# Reading mutations in a minibinder against a GIY-YIG nuclease

The target is a GIY-YIG nuclease family protein from Bacteroidota. The site combines strands, helices and loops, and offers both hydrophobic and charged side chains.

Target sequence: MRQYNFFTYILTNHDRTVLYTGVTKDLEIRLIQHYFGSDNKDSFTAKYKCFYLVWFERHQYVQHAIDKEKQIKGLSRNKKIAMIEAENKNWTFLNKEIMEWPPIDPRADSSLRSE

Starting binder, 64 residues: EEEEEEEDEDEDDADLIRRLRKLQKEYDEFLKELKENGNPLSDEKLDRFFDLRDELNDIRIRLN

Folding the sequences together gives this model.
């Protein structure tokens, strides 16, 4: 029997002007991926530097996490803001609740080789 | 690589749209399986499911 923690989450940029909604089965790994795995500069989170967690919700079942993500993506921006502020009034970056932040880069400087 | 498709940038939009449709169809099949069976996906299917979601999101952003 598998026990999973699925998460629906919202990221923002430093200035809190851009929102990204996602689902994952491992929120810690996903935050690391957004922060360090940005060799693809075309991804939304790399392009807009959306590394900062401002809202998340744990689900026992993947379908519930997906349903929540769909609900959030269908909200107007004002309704998304209201939802976030109901639980995170000050828009605190919640990354430290998930893991040590900032994370340590496991790849060292050579992973930044540019051509 | 048929001709001087540009430098090594990207698939053009037509290729991205074809890939989007194909991946979306596969994703919809996962959703149907989830609805019929609750939370039945194996670890391998869960990994693929989340990989599909990431690629679909990236394609949609690139087309937008």
């Amino acid at each position: 029997m598998r026990q999973y923690n699925f998460f629906t989450y919202i990221l923002t940029n430093h200035d809190r002007t851009v929102l990204y909604t996602g689902v994952t089965k491992d929120l810690e790994i996903r935050l690391i991926q957004h922060y360090f795995g940005s060799d693809n500069k075309d991804s939304f989170t790399a392009k807009y530097k959306c590394f900062y967690l401002v809202w998340f919700e744990r689900h026992q079942y993947v379908q519930h996490a997906i349903d929540k993500e769909k609900q959030i993506k269908g909200l107007s921006r004002n309704k998304k803001i209201a939802m976030i502020e109901a639980e995170n009034k000050n828009w605190t970056f919640l990354n430290k609740e998930i893991m040590e932040w900032p994370p340590i880069d496991p790849r060292a400087d050579s992973s930044l080789r540019s051509e | 690589e048929e001709e001087e498709e540009e430098e090594d940038e990207d698939e053009d939009d037509a290729d991205l749209i074809r890939r989007l449709r194909k991946l979306q169809k596969e994703y919809d099949e996962f959703l149907k399986e989830l609805k019929e069976n609750g939370n039945p996906l194996s670890d391998e299917k869960l990994d693929r499911f989340f990989d599909l979601r990431d690629e679909l999101n990236d394609i949609r952003i690139r087309l937008n």

The binder meets the site with two helices, mainly helix 2. Each trial mutates the best design so far, beginning with the starting binder. All structures and binding effects here are computed, not measured.

## Trial 1: L34A/F50M

Problem: Binder L34 rests on target V62, and binder F50 on target F6, V23, T24, K25 and V62. How should L34A/F50M rank against the starting design?

Solution: Below it, by prediction, with no reliable docking. Trimming the leucine and removing the ring probably weakens the packing around target V62, though neither mutation can be blamed separately.

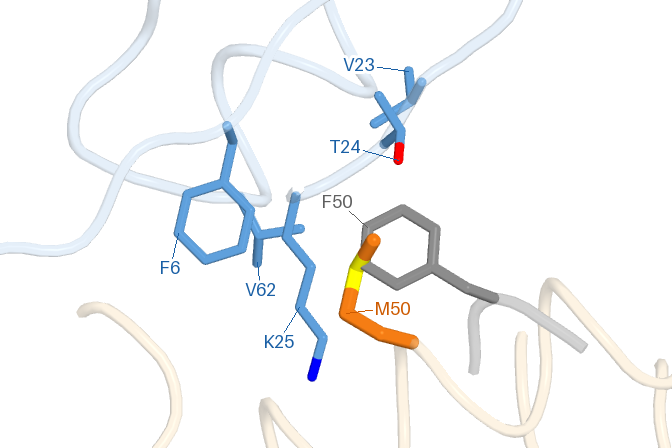
F50M near target F6, V23, T24, K25 and V62, with the old side chain gray, the new one orange and target residues blue. Here and below, any dashes link polar atoms that lie close in one sampled model; the text follows the consensus of the predictions, so the two can differ.

## Trial 2: F49I/F50Y/R53W/R62E

Problem: Binder F49 touches target I66, and binder F50 fills the patch around target V23. Binder R53 lies on target V23 and pairs with target E69, while binder R62 touches target D42. What outcome is expected from these four mutations?

Solution: Binding is likely impaired, and the model finds no convincing placement. A hydroxyl in a hydrophobic patch, a bulky tryptophan or an acid near target D42 could each contribute.

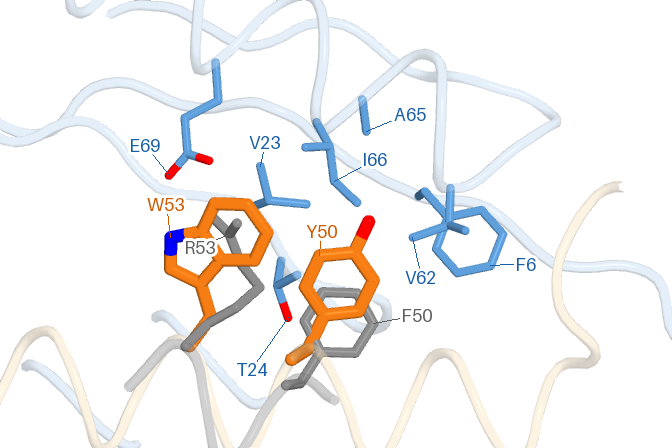
F50Y and R53W, overlaid on the earlier pose near target F6, V23, V62, I66 and E69.

## Trial 3: F49H/R53D

Problem: Binder F49 packs against target I66, and binder R53 forms a salt bridge with target E69. After F49H/R53D, is binding predicted to be more or less avid?

Solution: More avid, it seems, and both mutations are kept. H49 only grazes target I66, while D53 bridges to target K73 despite the like charge of target E69 nearby. Elsewhere, binder D51 pairs with target R30, binder N57 meets target Y20, and binder D58 hydrogen-bonds to the backbone of target F44. These gains along helix 2 may outweigh the local losses.

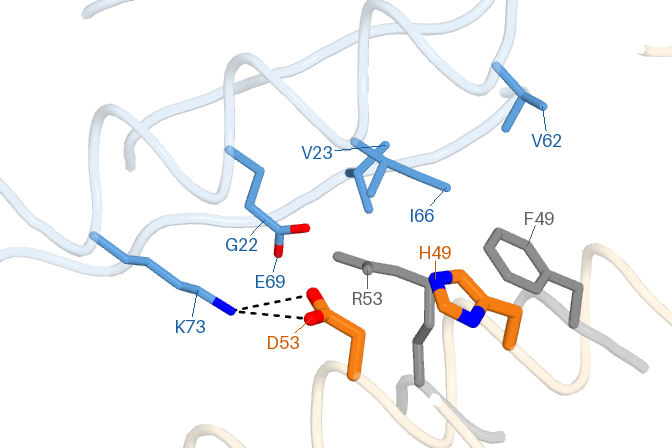
R53D and F49H near target V23, I66, E69 and K73.

## Trial 4: Y27R

Problem: Binder Y27, in helix 1, lies against target K70. Where should Y27R rank against the best design so far?

Solution: Lower in predicted binding, without a dependable pose. An aromatic ring can rest on a lysine's hydrocarbon stem, whereas arginine probably sets one positive charge beside another.

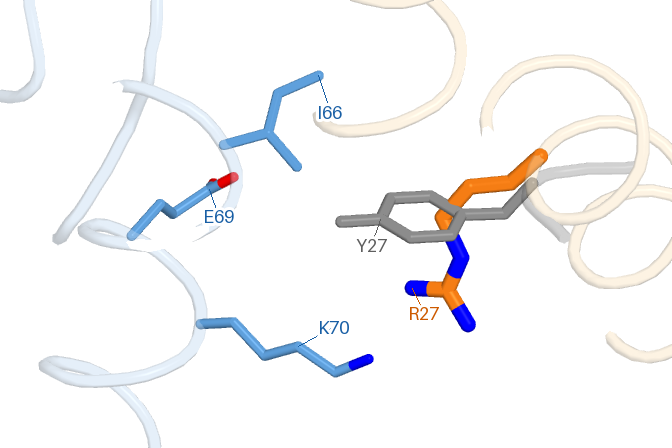
Y27R near target I66, E69 and K70.

## Trial 5: E9G

Problem: Binder E9 sits in a loop and has no lasting contact with the target. What is the expected outcome of E9G?

Solution: Binding is likely comparable, and the mutation is not kept. G9 makes no lasting contact either, so this position probably matters little to the interface.

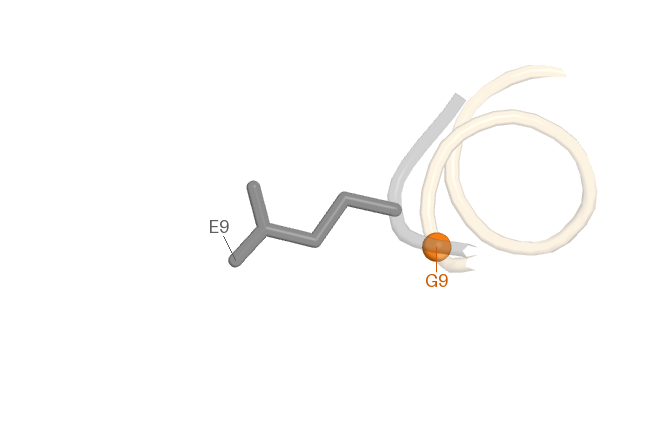
E9G, with the old binder overlaid on the new pose and no target residue close enough to draw.

## Trial 6: L34F

Problem: Binder L34, in helix 1, now touches target V62 and Q63. Should the binder hold on more or less avidly after L34F?

Solution: Much less avidly, the prediction suggests, and no trustworthy complex emerges. Phenylalanine is also hydrophobic, so its size and rigid shape are the likely trouble.

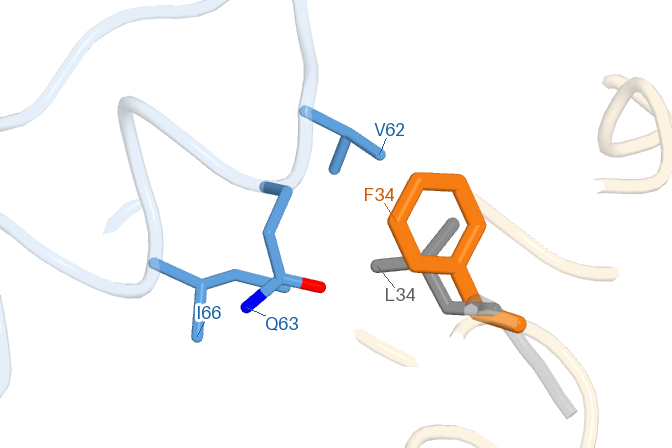
L34F near target V62, Q63 and I66.

## Trial 7: L46I/D47S/F50Y/N57F

Problem: Binder L46 contacts target F6, K25 and V62, with binder F50 sharing that patch. Binder D47 pairs with target K25, and binder N57 touches target Y20. How should this variant rank?

Solution: Far below the best design so far, with no credible predicted pose. Removing a salt bridge while reshaping the hydrophobic contacts may be too disruptive. F50Y appears in a second losing variant, but again in company.

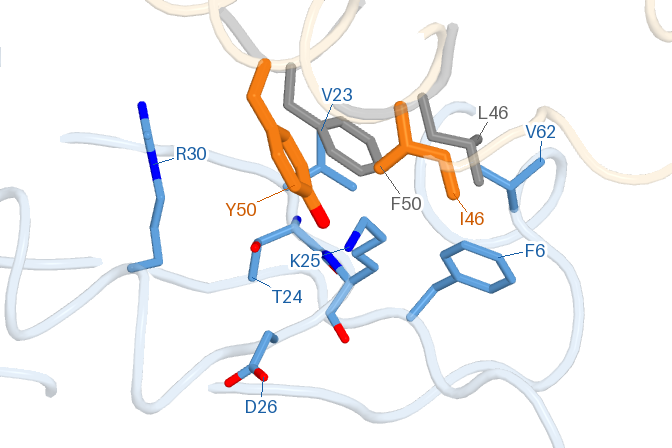
F50Y and L46I, overlaid on the earlier pose near target F6, V23, T24, K25 and V62.

## Trial 8: D53E

Problem: Binder D53 bridges to target K73 and lies close to target E69. What outcome is expected from D53E?

Solution: Binding is likely much impaired, and the docking becomes uncertain. Arginine was accommodated here, so length alone seems an unlikely cause. The extra carbon may carry the negative charge toward target E69 or out of line with target K73.

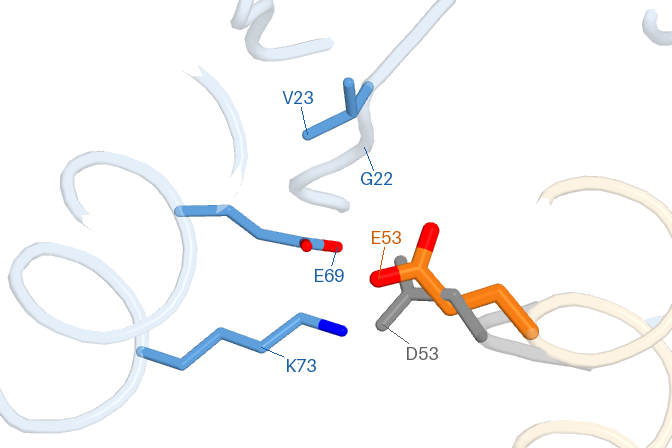
D53E near target G22, V23, E69 and K73.

## Trial 9: A14P/P40N/N57S/D58Q

Problem: Binder loop residues A14 and P40 have no regular target contacts. Binder N57 touches target Y20, and binder D58 hydrogen-bonds to the backbone of target F44. Is modelled binding more or less avid with all four mutated?

Solution: More avid, apparently, and all four are carried forward. S57 stays on target Y20 and adds a hydrogen bond to target K73. Q58 packs against target Y20, S43 and T45, and hydrogen-bonds to the F44 and T45 backbone and the T45 side chain.

Binder D53 also gains contact with target V23, and binder D54 and R62 gain backbone-mediated hydrogen bonds with target Y20 and D42, respectively. The loop positions remain uninvolved, so the richer polar network is the likeliest explanation, though no mutation is isolated.

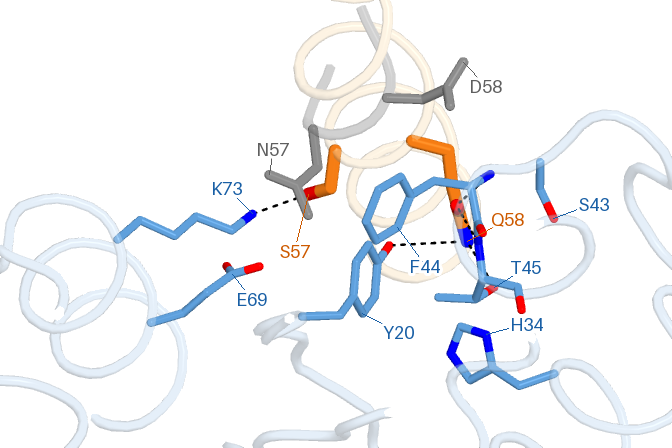
D58Q and N57S near target Y20, S43, F44, T45 and K73.

## Trial 10: D54E

Problem: Binder D54 makes two hydrogen bonds with target Y20, one involving backbone, and sits near the like-charged target D39. Where should D54E rank?

Solution: Far lower in predicted binding. E54 forms a salt bridge with target R30 but gives up both bonds to Y20. Binder D53 also leaves target V23, and binder R62 loses its bond to target D42. Aspartate's shorter reach probably suits Y20 better.

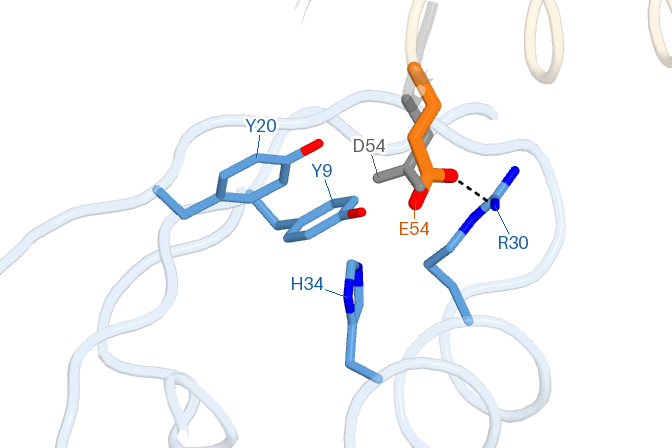
D54E near target Y9, Y20, R30 and H34.

## Trial 11: R62F/N64Q

Problem: Binder R62 hydrogen-bonds to the backbone of target D42, while the terminal binder N64 has no stable contact. What is the expected outcome of R62F/N64Q?

Solution: Binding is likely improved, and both mutations stay. F62 packs against target S43, F44 and K47, and Q64 remains free. The two are not tested apart, but burying a ring here plausibly repays the lost hydrogen bond.

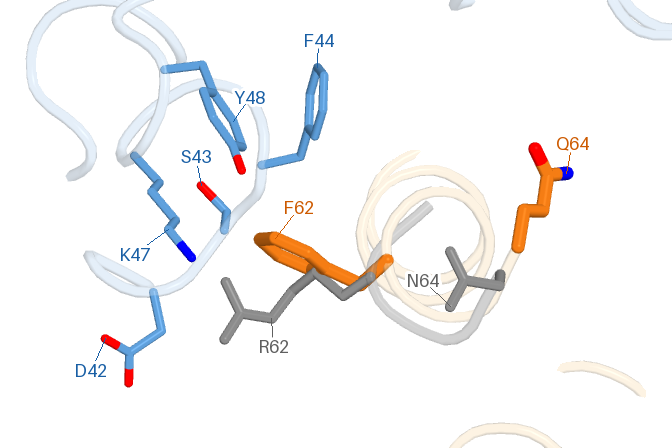
R62F and N64Q near target D42, S43, F44, K47 and Y48.

## Trial 12: S57L/Q58T/I61F/F62L

Problem: Binder S57 hydrogen-bonds to target K73, and binder Q58 to target F44 and T45. Binder I61 and F62 both touch target F44. Should these mutations make binding more or less avid?

Solution: Much less avid, by prediction. L57 keeps only its packing on target Y20, T58 touches just target S43, and L62 just target D42. F61 spreads over target F44, K47 and Y48, and helix 1 gains contacts with target I66 and K70, but other helix 2 contacts with target Y20, V23 and K25 disappear. The added packing probably cannot replace the lost hydrogen bonds.

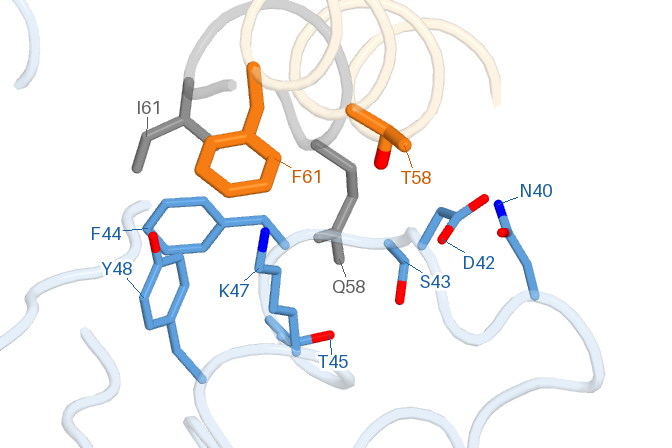
Q58T and I61F near target S43, F44, T45, K47 and Y48.

## Trial 13: Y27Q/S57H

Problem: Binder Y27 leans on target K70, and binder S57 touches target Y20 and hydrogen-bonds to target K73. How should Y27Q/S57H rank?

Solution: Far below the best design so far in predicted binding. Q27 loses its contact, and H57 touches target Y20 and K73 without a hydrogen bond. Binder L46 also slips off target K25, and binder F62 off target F44. Losing the ring, crowding position 57, or both may unseat the helices.

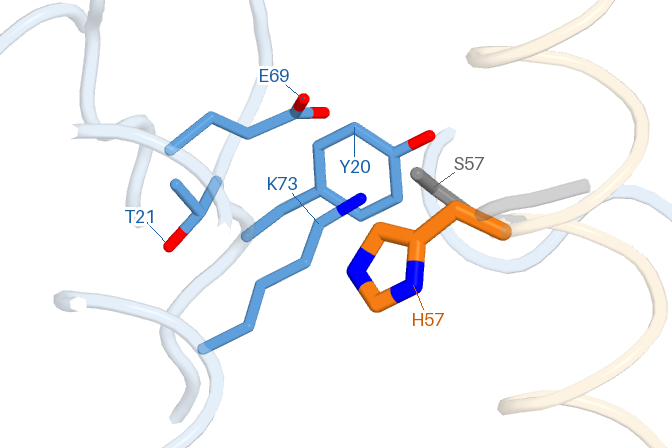
S57H near target Y20, T21, E69 and K73.

## Trial 14: H49M/S57Q/Q58L/F62Y

Problem: Binder H49 brushes target I66, binder S57 and Q58 hydrogen-bond to target K73, F44 and T45, and binder F62 covers target S43, F44 and K47. What outcome is expected from mutating all four?

Solution: Binding is likely much impaired. M49 packs against target I66, and Q57 bonds to the backbone of target T21 instead of to K73. L58 touches target S43 and F44 but has no polar side chain, and Y62 retains only target K47. Other contacts with target K25, R30 and K70 vanish too. Dismantling the network at position 58 is one plausible cause.

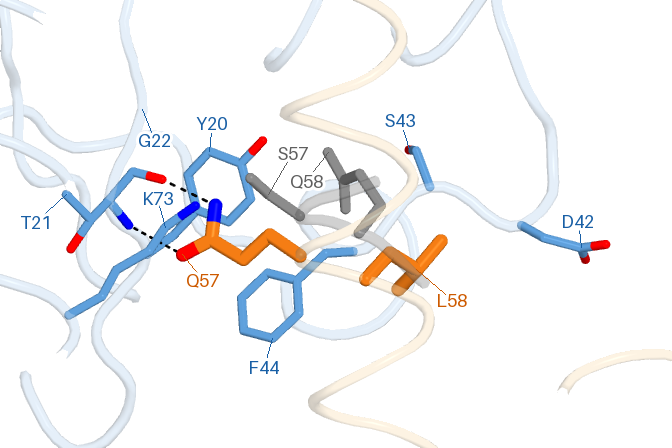
Q58L and S57Q near target Y20, T21, S43, F44 and K73.

## Trial 15: I61M

Problem: Binder I61, near the end of helix 2, rests on target F44. After I61M, is predicted binding more or less avid?

Solution: More avid, it seems, and the mutation is kept. M61 touches both target Y20 and F44, although binder L31 loses contact with target I66. The longer, unbranched side chain can probably bend to fit both rings.

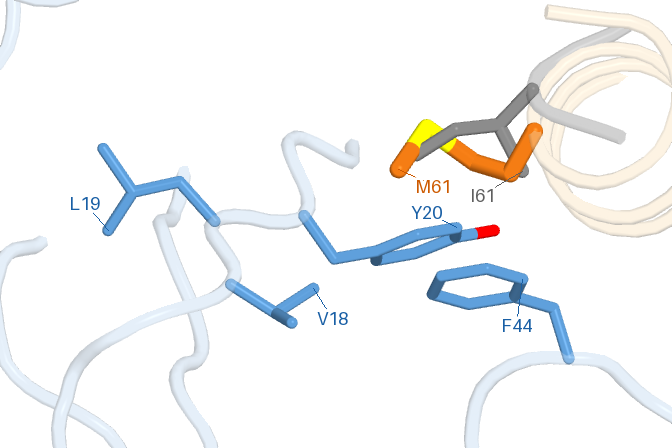
I61M near target V18, L19, Y20 and F44.

## Trial 16: D54N

Problem: Binder D54 hydrogen-bonds twice with target Y20, and now also packs against target R30 and forms a salt bridge with it. Where should D54N rank?

Solution: Far lower by prediction, with no well-defined pose. Asparagine keeps the size but loses the charge, whereas glutamate kept the charge and added length. Together they suggest this position needs a short acid.

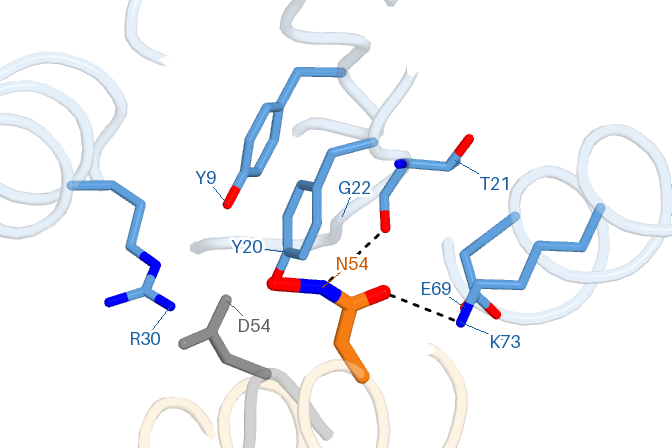
D54N near target Y9, Y20, T21 and R30.

## Trial 17: K35H/D54N

Problem: Binder K35, in helix 1, has no persistent target contact, while binder D54 engages target Y20 and R30. What is the expected outcome of K35H/D54N?

Solution: Binding is likely much impaired, and the placement is again unreliable. D54N alone suffices for such a drop, so K35H shows no sign of compensating.

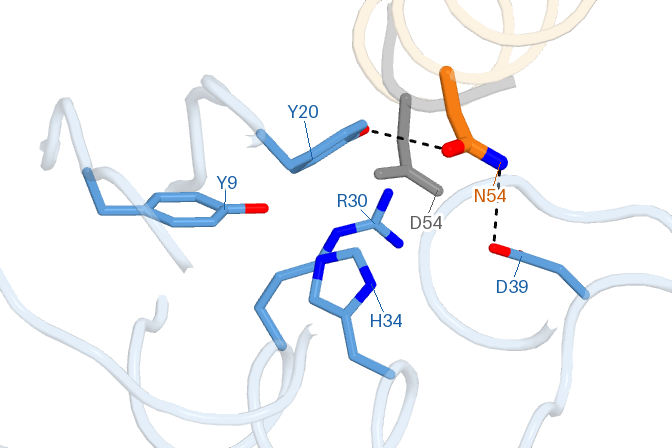
D54N near target Y9, Y20, R30, H34 and D39.

## The resulting design

The best design comes from trial 15 and carries A14P/P40N/F49H/R53D/N57S/D58Q/I61M/R62F/N64Q. Its predicted binding ranks far above the starting binder's, and its modelled interface is confident.

Final sequence: EEEEEEEDEDEDDPDLIRRLRKLQKEYDEFLKELKENGNNLSDEKLDRHFDLDDELSQIRMFLQ

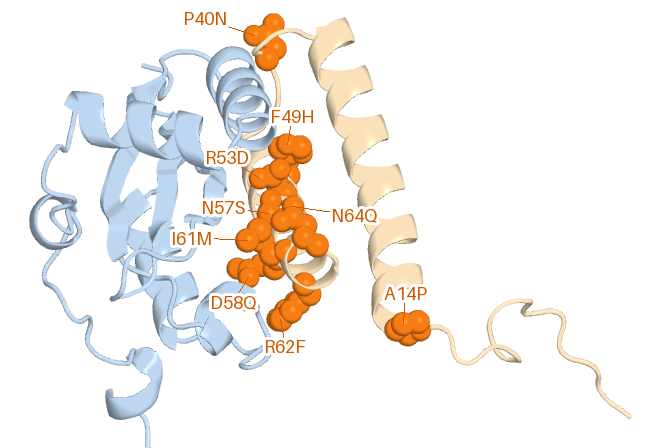
The whole final complex, with the target pale blue, the binder pale orange and side chains that differ from the start as orange spheres.

## What this target wants

The predictions favor a hydrophobic anchor on the target patch around F6, V23 and V62, supplied by binder F50 and L46, although these two are only ever mutated alongside others. On helix 1, they favor leucine at 34 against target V62 and Q63, and tyrosine at 27 against target K70.

Along helix 2, they favor acids facing the target's basic residues: binder D47 toward target K25, and binder D51 and D54 toward target R30. Position 54 prefers aspartate, which also bonds to target Y20. Aspartate beats glutamate at binder position 53 too, where it ends up against target V23.

Farther along, the favored designs use a small serine at 57 for target K73, glutamine at 58 for hydrogen bonds to target F44 and T45, methionine at 61 against target Y20 and F44, and phenylalanine at 62 over target D42, S43, F44 and K47.

The predictions argue against arginine at binder position 27, phenylalanine at 34, a longer acid at 53 or 54, and a neutral amide at 54. With less certainty, since the evidence comes from combined mutations, they also disfavor replacing F50, enlarging S57 or giving up the hydrogen bonds of Q58.